# Design review: an antibody Fv against YaaA

The target was the S4 domain-containing protein YaaA.

Target sequence: MKIDTEYLKLDSFLKAVNAVASGGEAKMAIQDGFVIVNNEVETRRGRKLRPGDTVEIKGGARYSVE

Starting Fv, numbered sequentially along each chain: VH: QVQLVQSGAEVKKPGSSVKVSCKASGGTVSNYATSWVRQAPGQGLEWMGWIVPSMGAWNYAQKFQGRVIITADESSNTAYMELNSLKSEDTAVYYCAKNLSDDEGDIQFPGAIVADIWGQGTMVTVSS VL: DIVLTQTPLSLPVSLGDQASISCRSSQSRKDFFGGLEVHWYLQKPGQSPKLLIYKTSNRASGVPDRFSGSGSGTDFTLKISRVEAEDLGVYFCSQSSIWSQPTFGAGTKLELK

Predicted structure:
């Protein structure tokens, strides 16, 4: 996913790629350990994503931040 | 109206690779998910993976992880599936498919990847 | 992975019969999403699969209203109210999601008695 800003927060990213319907769903998915950033489980919904980062949904889709 | 035209049949030796193309017309390959599905002779459908270029998103089935590479080229409006280290059990018809979208070609991603428009299939035969 | 089990594997019918095909999943989606949704495809001999039903109950464009889908949780059903010759072939259920590995059922062959 291409971003026009310096960074995008992980919860905003999940909404932007339509992986979740709401910020509440994003928070639950991240805090419950379903989201992997740069090959490590990320539990902080405010994690800053920058070009070159990777996001993976555990058992599902993979994304590149560009 | 999107149409998907795949490359022609191929005969390959074990240990080699194949790259099947899926050219789109009437749509833009970057704007939707392209799925790859195969079917061995007399068998059912088997998921291989998908790509959504505009989102930088993909998924490879665990069975093919490390052997499959799914890509898209915007300039040629073509998706590709490459399968490496071929074995005789990789003999199958390989299909590409475009996900279901609304009538404007907008991505109906998320939540579900629904194969709506299918290519004609590409027979890949792996034999000694 | 979510395993989809179709029953029956072969369904012999007479034209005009009602037909019913079952797809049962090994699990419903238990996280923060809604329930599992299933899609149905028909493949006729020598042809690519065609989408019939998506998201459990929605008919794809051009699919006759004799086809209907239903279900929730782990149990899903495709019904054909009056089988016609053009309906013969293999029916596959599928689930495909960004939160899981997409899968197909093994198929149900609808064939004449």
């Amino acid at each position: 996913m291409k971003i026009d800003t310096e960074y995008l927060k992980l919860d905003s990213f999940l909404k932007a790629v339509n992986a979740v319907a709401s910020g509440g769903e994003a928070k639950m998915a991240i805090q419950d350990g379903f989201v992997i950033v740069n090959n490590e489980v990320e539990t902080r919904r405010g994690r800053k994503l920058r070009p070159g980062d990777t996001v993976e949904i555990k058992g599902g889709a993979r994304y590149s931040v560009e | 109206q999107v149409q998907l035209v795949q490359s022609g049949a191929e005969v390959k030796k074990p240990g080699s690779s194949v790259k099947v193309s899926c050219k789109a017309s009437g749509g833009t390959v970057s704007n939707y998910a392209t799925s790859w599905v195969r079917q061995a002779p007399g068998q059912g459908l088997e998921w291989m993976g998908w790509i959504v270029p505009s989102m930088g998103a993909w998924n490879y089935a665990q069975k093919f992880q490390g052997r499959v590479i799914i890509t898209a080229d915007e300039s040629s409006n073509t998706a590709y599936m490459e399968l490496n280290s071929l074995k005789s059990e990789d003999t199958a018809v390989y299909y590409c498919a475009k996900n279901l979208s609304d009538d404007e070609g907008d991505i109906q991603f998320p939540g579900a990847i629904v194969a709506d428009i299918w290519g004609q299939g590409t027979m890949v035969t792996v034999s000694s | 992975d979510i395993v989809l089990t179709q029953t029956p594997l072969s369904l012999p019918v007479s034209l005009g019969d009602q037909a019913s095909i079952s797809c049962r999943s090994s699990q419903s989606r238990k996280d923060f999403f809604g329930g599992l949704e299933v899609h149905w495809y028909l493949q006729k001999p020598g042809q690519s699969p065609k989408l019939l039903i998506y998201k459990t109950s929605n008919r794809a464009s051009g699919v006759p209203d004799r086809f209907s889908g239903s279900g929730s949780g782990t149990d899903f059903t495709l019904k054909i109210s009056r089988v016609e010759a053009e309906d013969l072939g293999v029916y596959f259920c599928s689930q495909s999601s960004i939160w899981s590995q997409p899968t197909f059922g093994a198929g149900t062959k609808l064939e004449l008695k």

All structures and outcomes came from comparing computed predictions, and none was measured.

## Design 1: VH G111H/VL I98V

With VH G111H/VL I98V, predicted binding went down sharply. In the template, VL Ile98 packed against target Ala19, Ile57 and Ala61, while VH Gly111 only grazed target Asn18. The variant could not be placed reliably. Valine may have underfilled a hydrophobic patch, or histidine may have crowded CDR-H3.

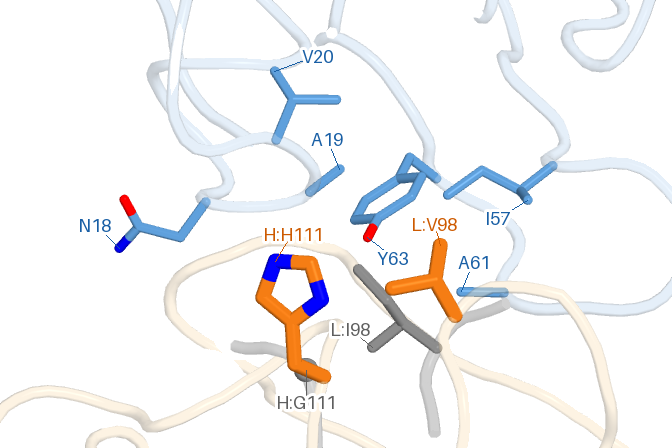
VL I98V/VH G111H overlaid on the template pose, with old side chains gray, new ones orange, and target residues including Asn18, Ala19 and Ile57 blue. Each close-up shows one of several predicted models, with close polar atoms joined by dashes; the description keeps to bonds found in a majority of the models.

## Design 2: VH A57T/VL F32S

Carrying VH A57T/VL F32S, the binder formed a much weaker predicted interaction than the template. VH Ala57 had rested on target Tyr63, and VL Phe32 had covered target Glu25, Met28, Ala29 and Phe34. No dependable pose emerged. Small, polar serine probably suited that largely hydrophobic surface poorly, though threonine could also have contributed.

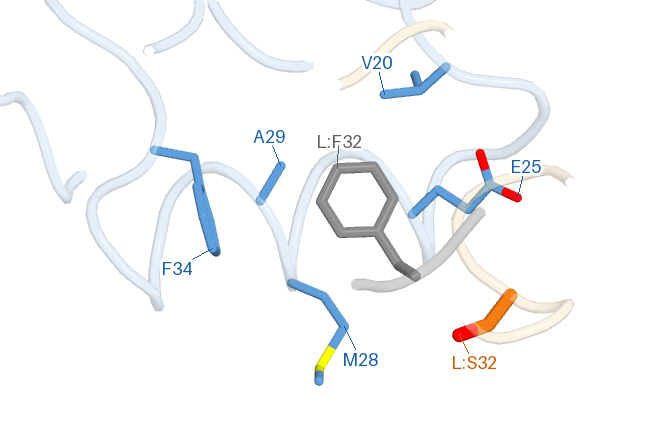
VL F32S beside target Glu25, Met28, Ala29 and Phe34.

## Design 3: VH G56S/VL F32G

The modelled grip of the VH G56S/VL F32G variant loosened. VL Gly32 kept none of the phenyl ring's contacts. VH Ser56 retained the backbone hydrogen bond to target Ser64, packed against that residue and hydrogen-bonded to target Glu66. Elsewhere, VH Asn59 and Phe109 gained packing, while VH Pro110 left target Asn18. Losing the ring apparently outweighed the gains.

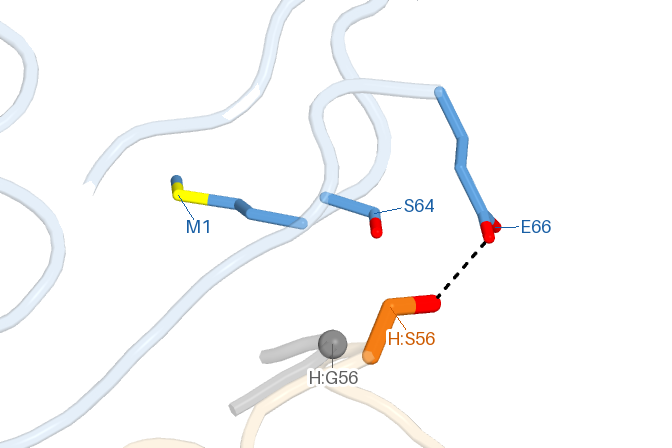
VH G56S beside target Met1, Ser64 and Glu66.

## Design 4: VH W58Q/VH N59L

The takeaway for VH W58Q/VH N59L was that predicted binding deteriorated greatly. VH Trp58 had lain against target Arg62 and Tyr63, and VH Asn59 had hydrogen-bonded to the backbone of target Gly60. Glutamine offered less packing surface and leucine no polar group, but the variant's placement was too uncertain to show which mattered.

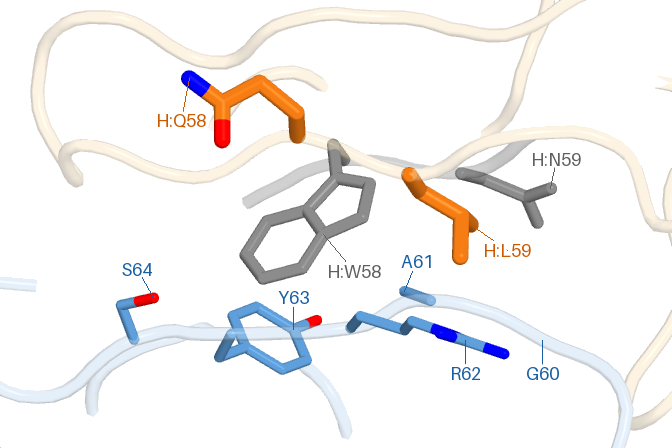
VH W58Q/VH N59L overlaid on the template pose, along target Gly60 to Ser64.

## Design 5: VL I98Q/VL S100G

Given VL I98Q/VL S100G, computed binding dropped steeply. The Fv had no well-defined position on the target. Glutamine brought an amide to the nonpolar site of VL Ile98, a plausible penalty. VL Ser100 had merely brushed target Gly59 and Gly60, although glycine there might have made CDR-L3 too flexible.

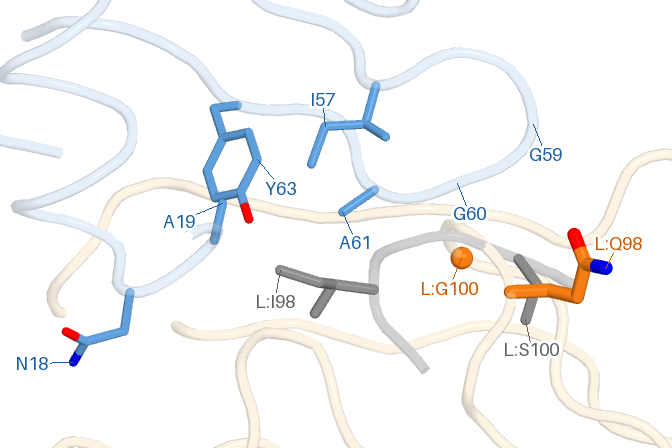
VL I98Q/VL S100G overlaid on the template pose, near target Ala19, Ile57, Gly59 and Ala61.

## Design 6: VH W58A/VL F32H

The call for VH W58A/VL F32H was that predicted binding was far down. Alanine removed the indole that had covered target Arg62 and Tyr63, while histidine offered a more polar ring to the patch around target Met28. Either could have explained the result, and no trustworthy pose was available to separate them.

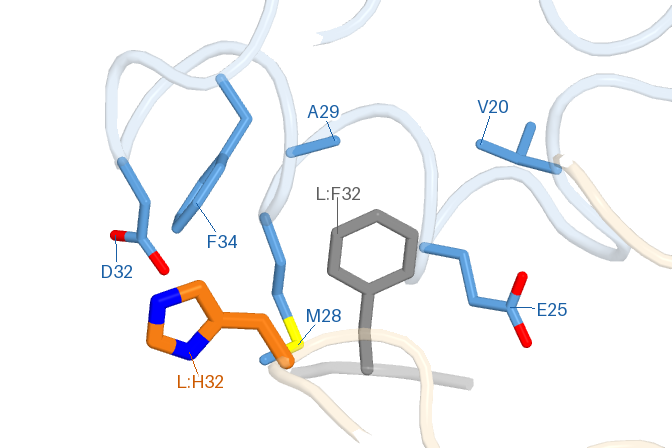
VL F32H beside target Glu25, Met28, Ala29 and Phe34.

## Design 7: VH A57K/VH P110G

With VH A57K/VH P110G, expected binding went down heavily. VH Ala57 had touched target Tyr63, and VH Pro110 target Asn18; the new contacts could not be established. Lysine may have been too long for the alanine's space, or losing proline may have relaxed a useful CDR-H3 shape.

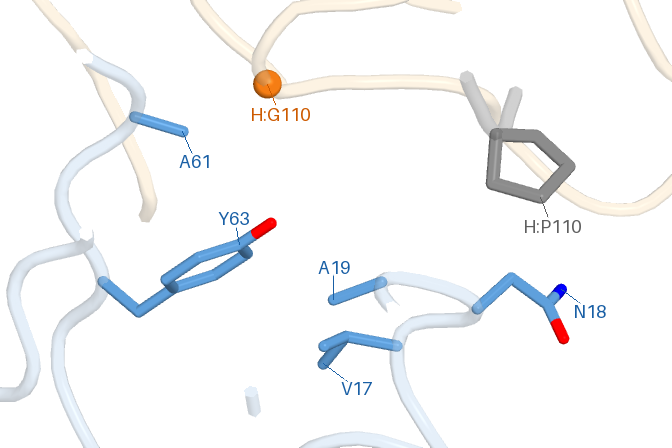
VH P110G overlaid on the template pose, near target Val17, Asn18 and Ala19.

## Design 8: VH A57G/VH W58D

Carrying VH A57G/VH W58D, the Fv was predicted to interact far more weakly than the template. Both side chains that had met target Tyr63 were replaced, and the binding mode became uncertain. Aspartate might in principle have paired with target Arg62, but charge appeared a poor substitute for nonpolar packing.

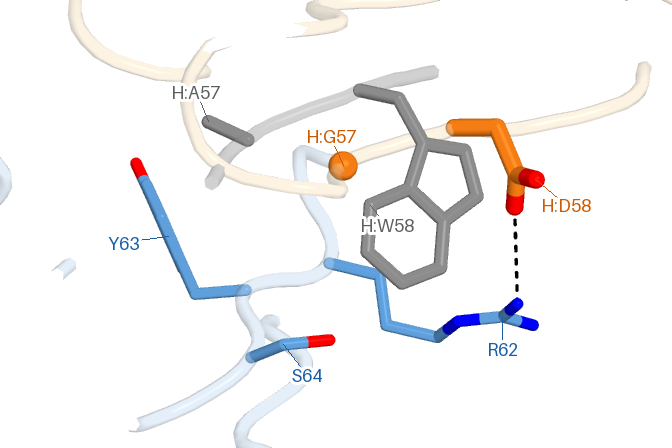
VH A57G/VH W58D beside target Arg62, Tyr63 and Ser64.

## Design 9: VH M55F/VL F32G

The predicted grip of the VH M55F/VL F32G variant loosened drastically. VH Met55 had shared a backbone hydrogen bond with target Met1, and the VL Phe32 ring was again removed. Unlike design 3, this variant had no credible placement, suggesting that VH Phe55 added a penalty or that VH Ser56 had cushioned the earlier loss.

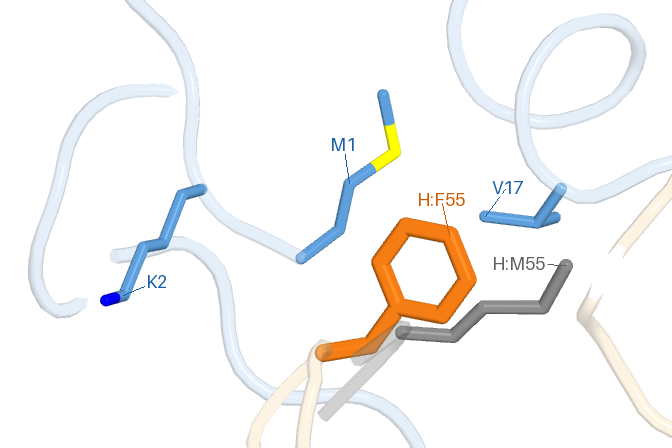
VH M55F overlaid on the template pose, near target Met1, Lys2 and Val17.

## Design 10: VH F109H/VL F33L

The takeaway for VH F109H/VL F33L was that modelled binding deteriorated severely. VL Phe33 had leaned on target Val20, whereas VH Phe109 had made no consistent target contact. The variant's pose was unresolved, and these sparse contacts did not explain so large a loss. The starting Fv remained the template.

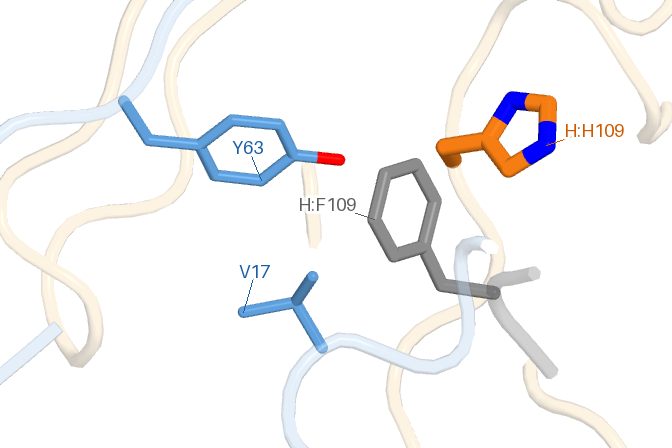
VH F109H overlaid on the template pose, near target Val17 and Tyr63.

## Design 11: VH G56V/VL F33R

Given VH G56V/VL F33R, predicted binding rose greatly, and this design became the template. VH Val56 kept the backbone bond to target Ser64 and added packing against target Met1, Ser64 and Glu66. VL Arg33 lay against target Phe34 instead of Val20, and VH Gly111 gained a backbone hydrogen bond with target Asn18. Valine plausibly filled space that glycine had left empty, but neither substitution was tested alone.

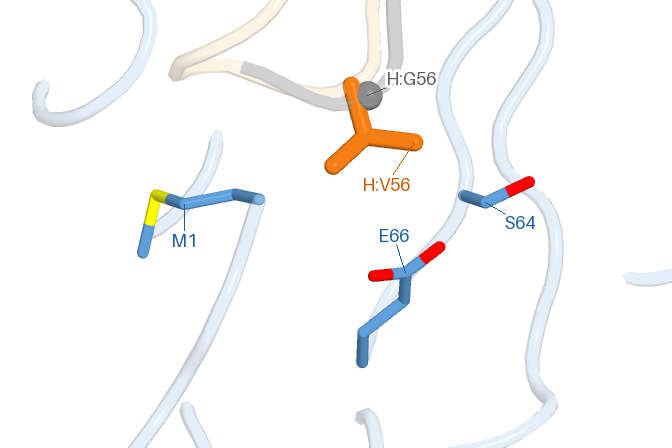
VH G56V beside target Met1, Ser64 and Glu66.

## Design 12: VH M55Q/VL S100T

The call for VH M55Q/VL S100T was that computed binding was up, and both substitutions joined the template. VH Gln55 preserved methionine's backbone bond to target Met1 and its packing against target Val17, while adding a hydrogen bond to the Val17 backbone. VL Thr100, like serine, only skimmed target Gly59 and Gly60.

Elsewhere, VH Asn59 gained packing with target Gly60, VL Ile98 lost packing with target Ala61, and VL Gln101 lost its side-chain bond to target Gly59. An amide with roughly methionine's reach offered a reasonable explanation for the gain, though threonine's share was unknown.

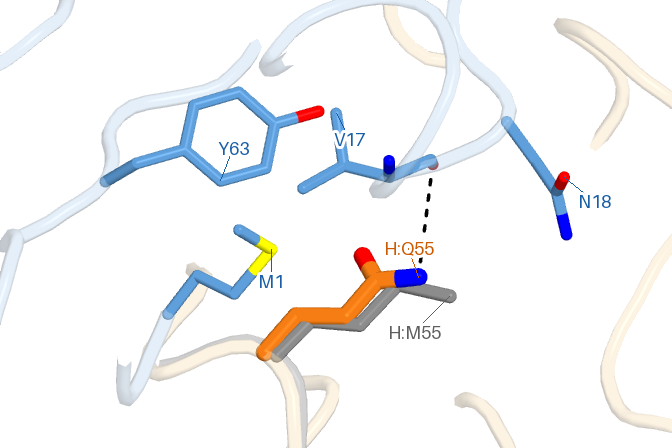
VH M55Q beside target Met1, Val17, Asn18 and Tyr63.

## Design 13: VH V56Y/VL W99F

With VH V56Y/VL W99F, predicted binding went down sharply. VH Tyr56 reached the same target residues as valine. VL Phe99 still met target Ala19 and Ile57, but lost tryptophan's packing with Val20 and Ala29 and its hydrogen bond to the Ala19 backbone. VH Asn59 also traded packing for a hydrogen bond. The smaller ring, lacking an indole NH, seemed the likelier cause, although tyrosine's bulk could not be excluded.

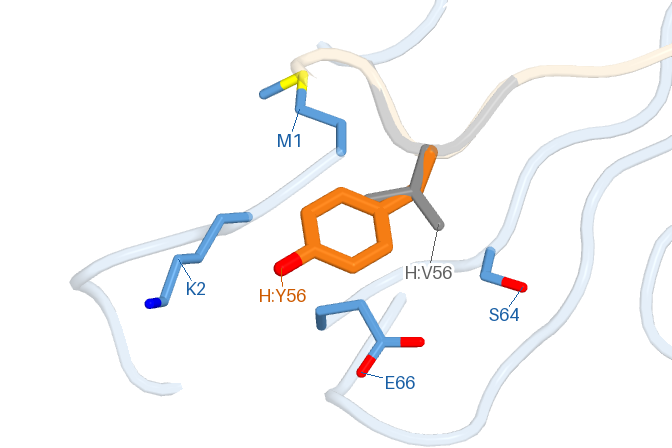
VH V56Y beside target Met1, Lys2, Ser64 and Glu66.

## Design 14: VH P110A/VL W99I

Carrying VH P110A/VL W99I, the binder made a much weaker modelled interaction than the template. VH Pro110 had by then settled against target Val20 and Ala21, whereas alanine made no lasting contact. VL Ile99 gave up all of tryptophan's partners and met target Phe34 instead.

VL Arg33 gained bonds to the backbone of target Asn18 and Ala19, but VH Asn59 lost its packing and VH Gly111 its backbone bond. Together with design 13, this suggested that the site preferred the full indole.

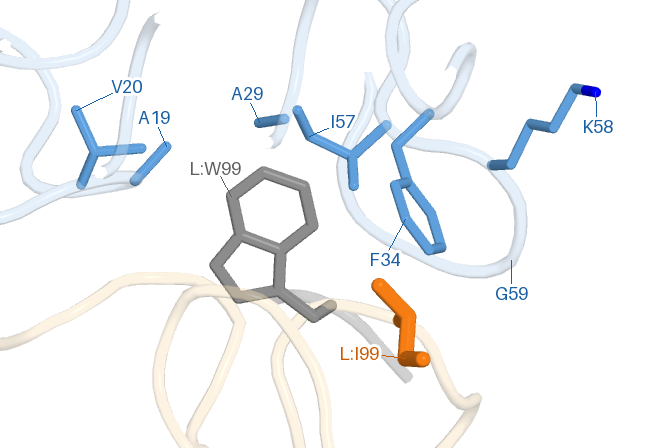
VL W99I among target Ala19, Val20, Ala29, Phe34 and Ile57.

## Design 15: VH W58Q/VL R33V

The computed grip of the VH W58Q/VL R33V variant loosened greatly. VH Gln58 held the backbone bond to target Arg62 but lost the packing against Arg62 and Tyr63. VL Arg33 had only grazed target Glu25 in this template, and valine found no stable partner. The missing indole was the more visible cause, though arginine's charge may also have mattered.

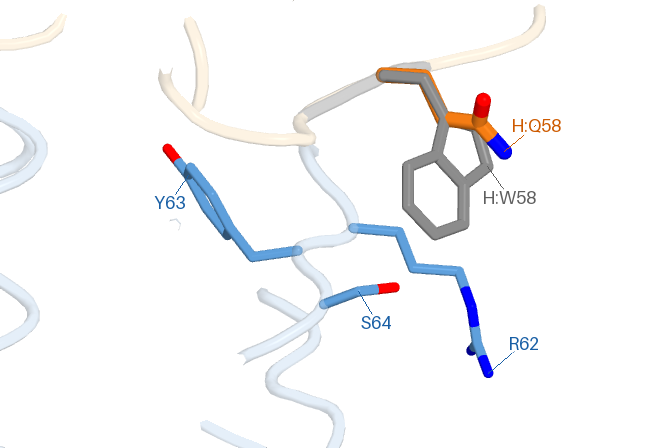
VH W58Q beside target Arg62, Tyr63 and Ser64.

## The best design and what YaaA favored

Design 12 was the best overall, with far stronger predicted binding than the starting Fv. It carried VH M55Q/G56V and VL F33R/S100T.

Final sequence: VH: QVQLVQSGAEVKKPGSSVKVSCKASGGTVSNYATSWVRQAPGQGLEWMGWIVPSQVAWNYAQKFQGRVIITADESSNTAYMELNSLKSEDTAVYYCAKNLSDDEGDIQFPGAIVADIWGQGTMVTVSS VL: DIVLTQTPLSLPVSLGDQASISCRSSQSRKDFRGGLEVHWYLQKPGQSPKLLIYKTSNRASGVPDRFSGSGSGTDFTLKISRVEAEDLGVYFCSQSSIWTQPTFGAGTKLELK

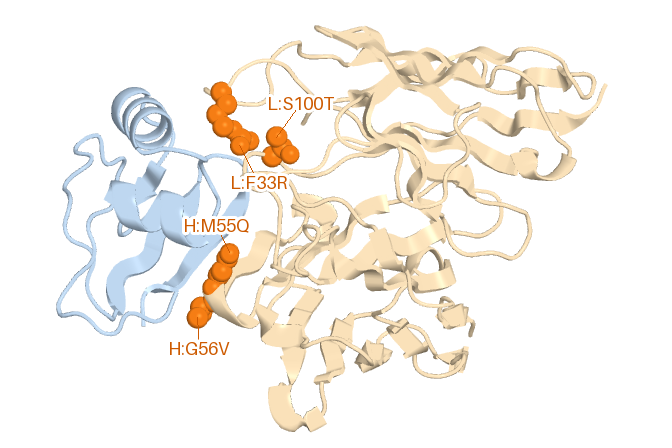
The whole final complex, with the target pale blue, the binder pale orange and the side chains that differ from the start as orange spheres.

The predictions favored backbone hydrogen bonds along target Gly59 to Ser64, supplied by VH Val56 and Trp58 and by VL Ile98 and Gln101. Around these, they favored large nonpolar side chains: VH Trp58 over target Arg62 and Tyr63, VL Ile98 and Trp99 against target Ala19 and Ile57, and VL Phe32 on the target helix around Met28. Near target Met1, the better designs had a compact hydrophobic residue at VH 56 and a hydrogen-bonding amide at VH 55, introduced alongside VL Arg33 and Thr100 respectively.

The predictions argued against shrinking those large side chains or making them polar, and against replacing VH Ala57, Pro110 or Gly111. Because every design paired two substitutions, these preferences remained inferences, best supported at VH Trp58 and VL Phe32, where different replacements repeatedly accompanied weaker predicted binding.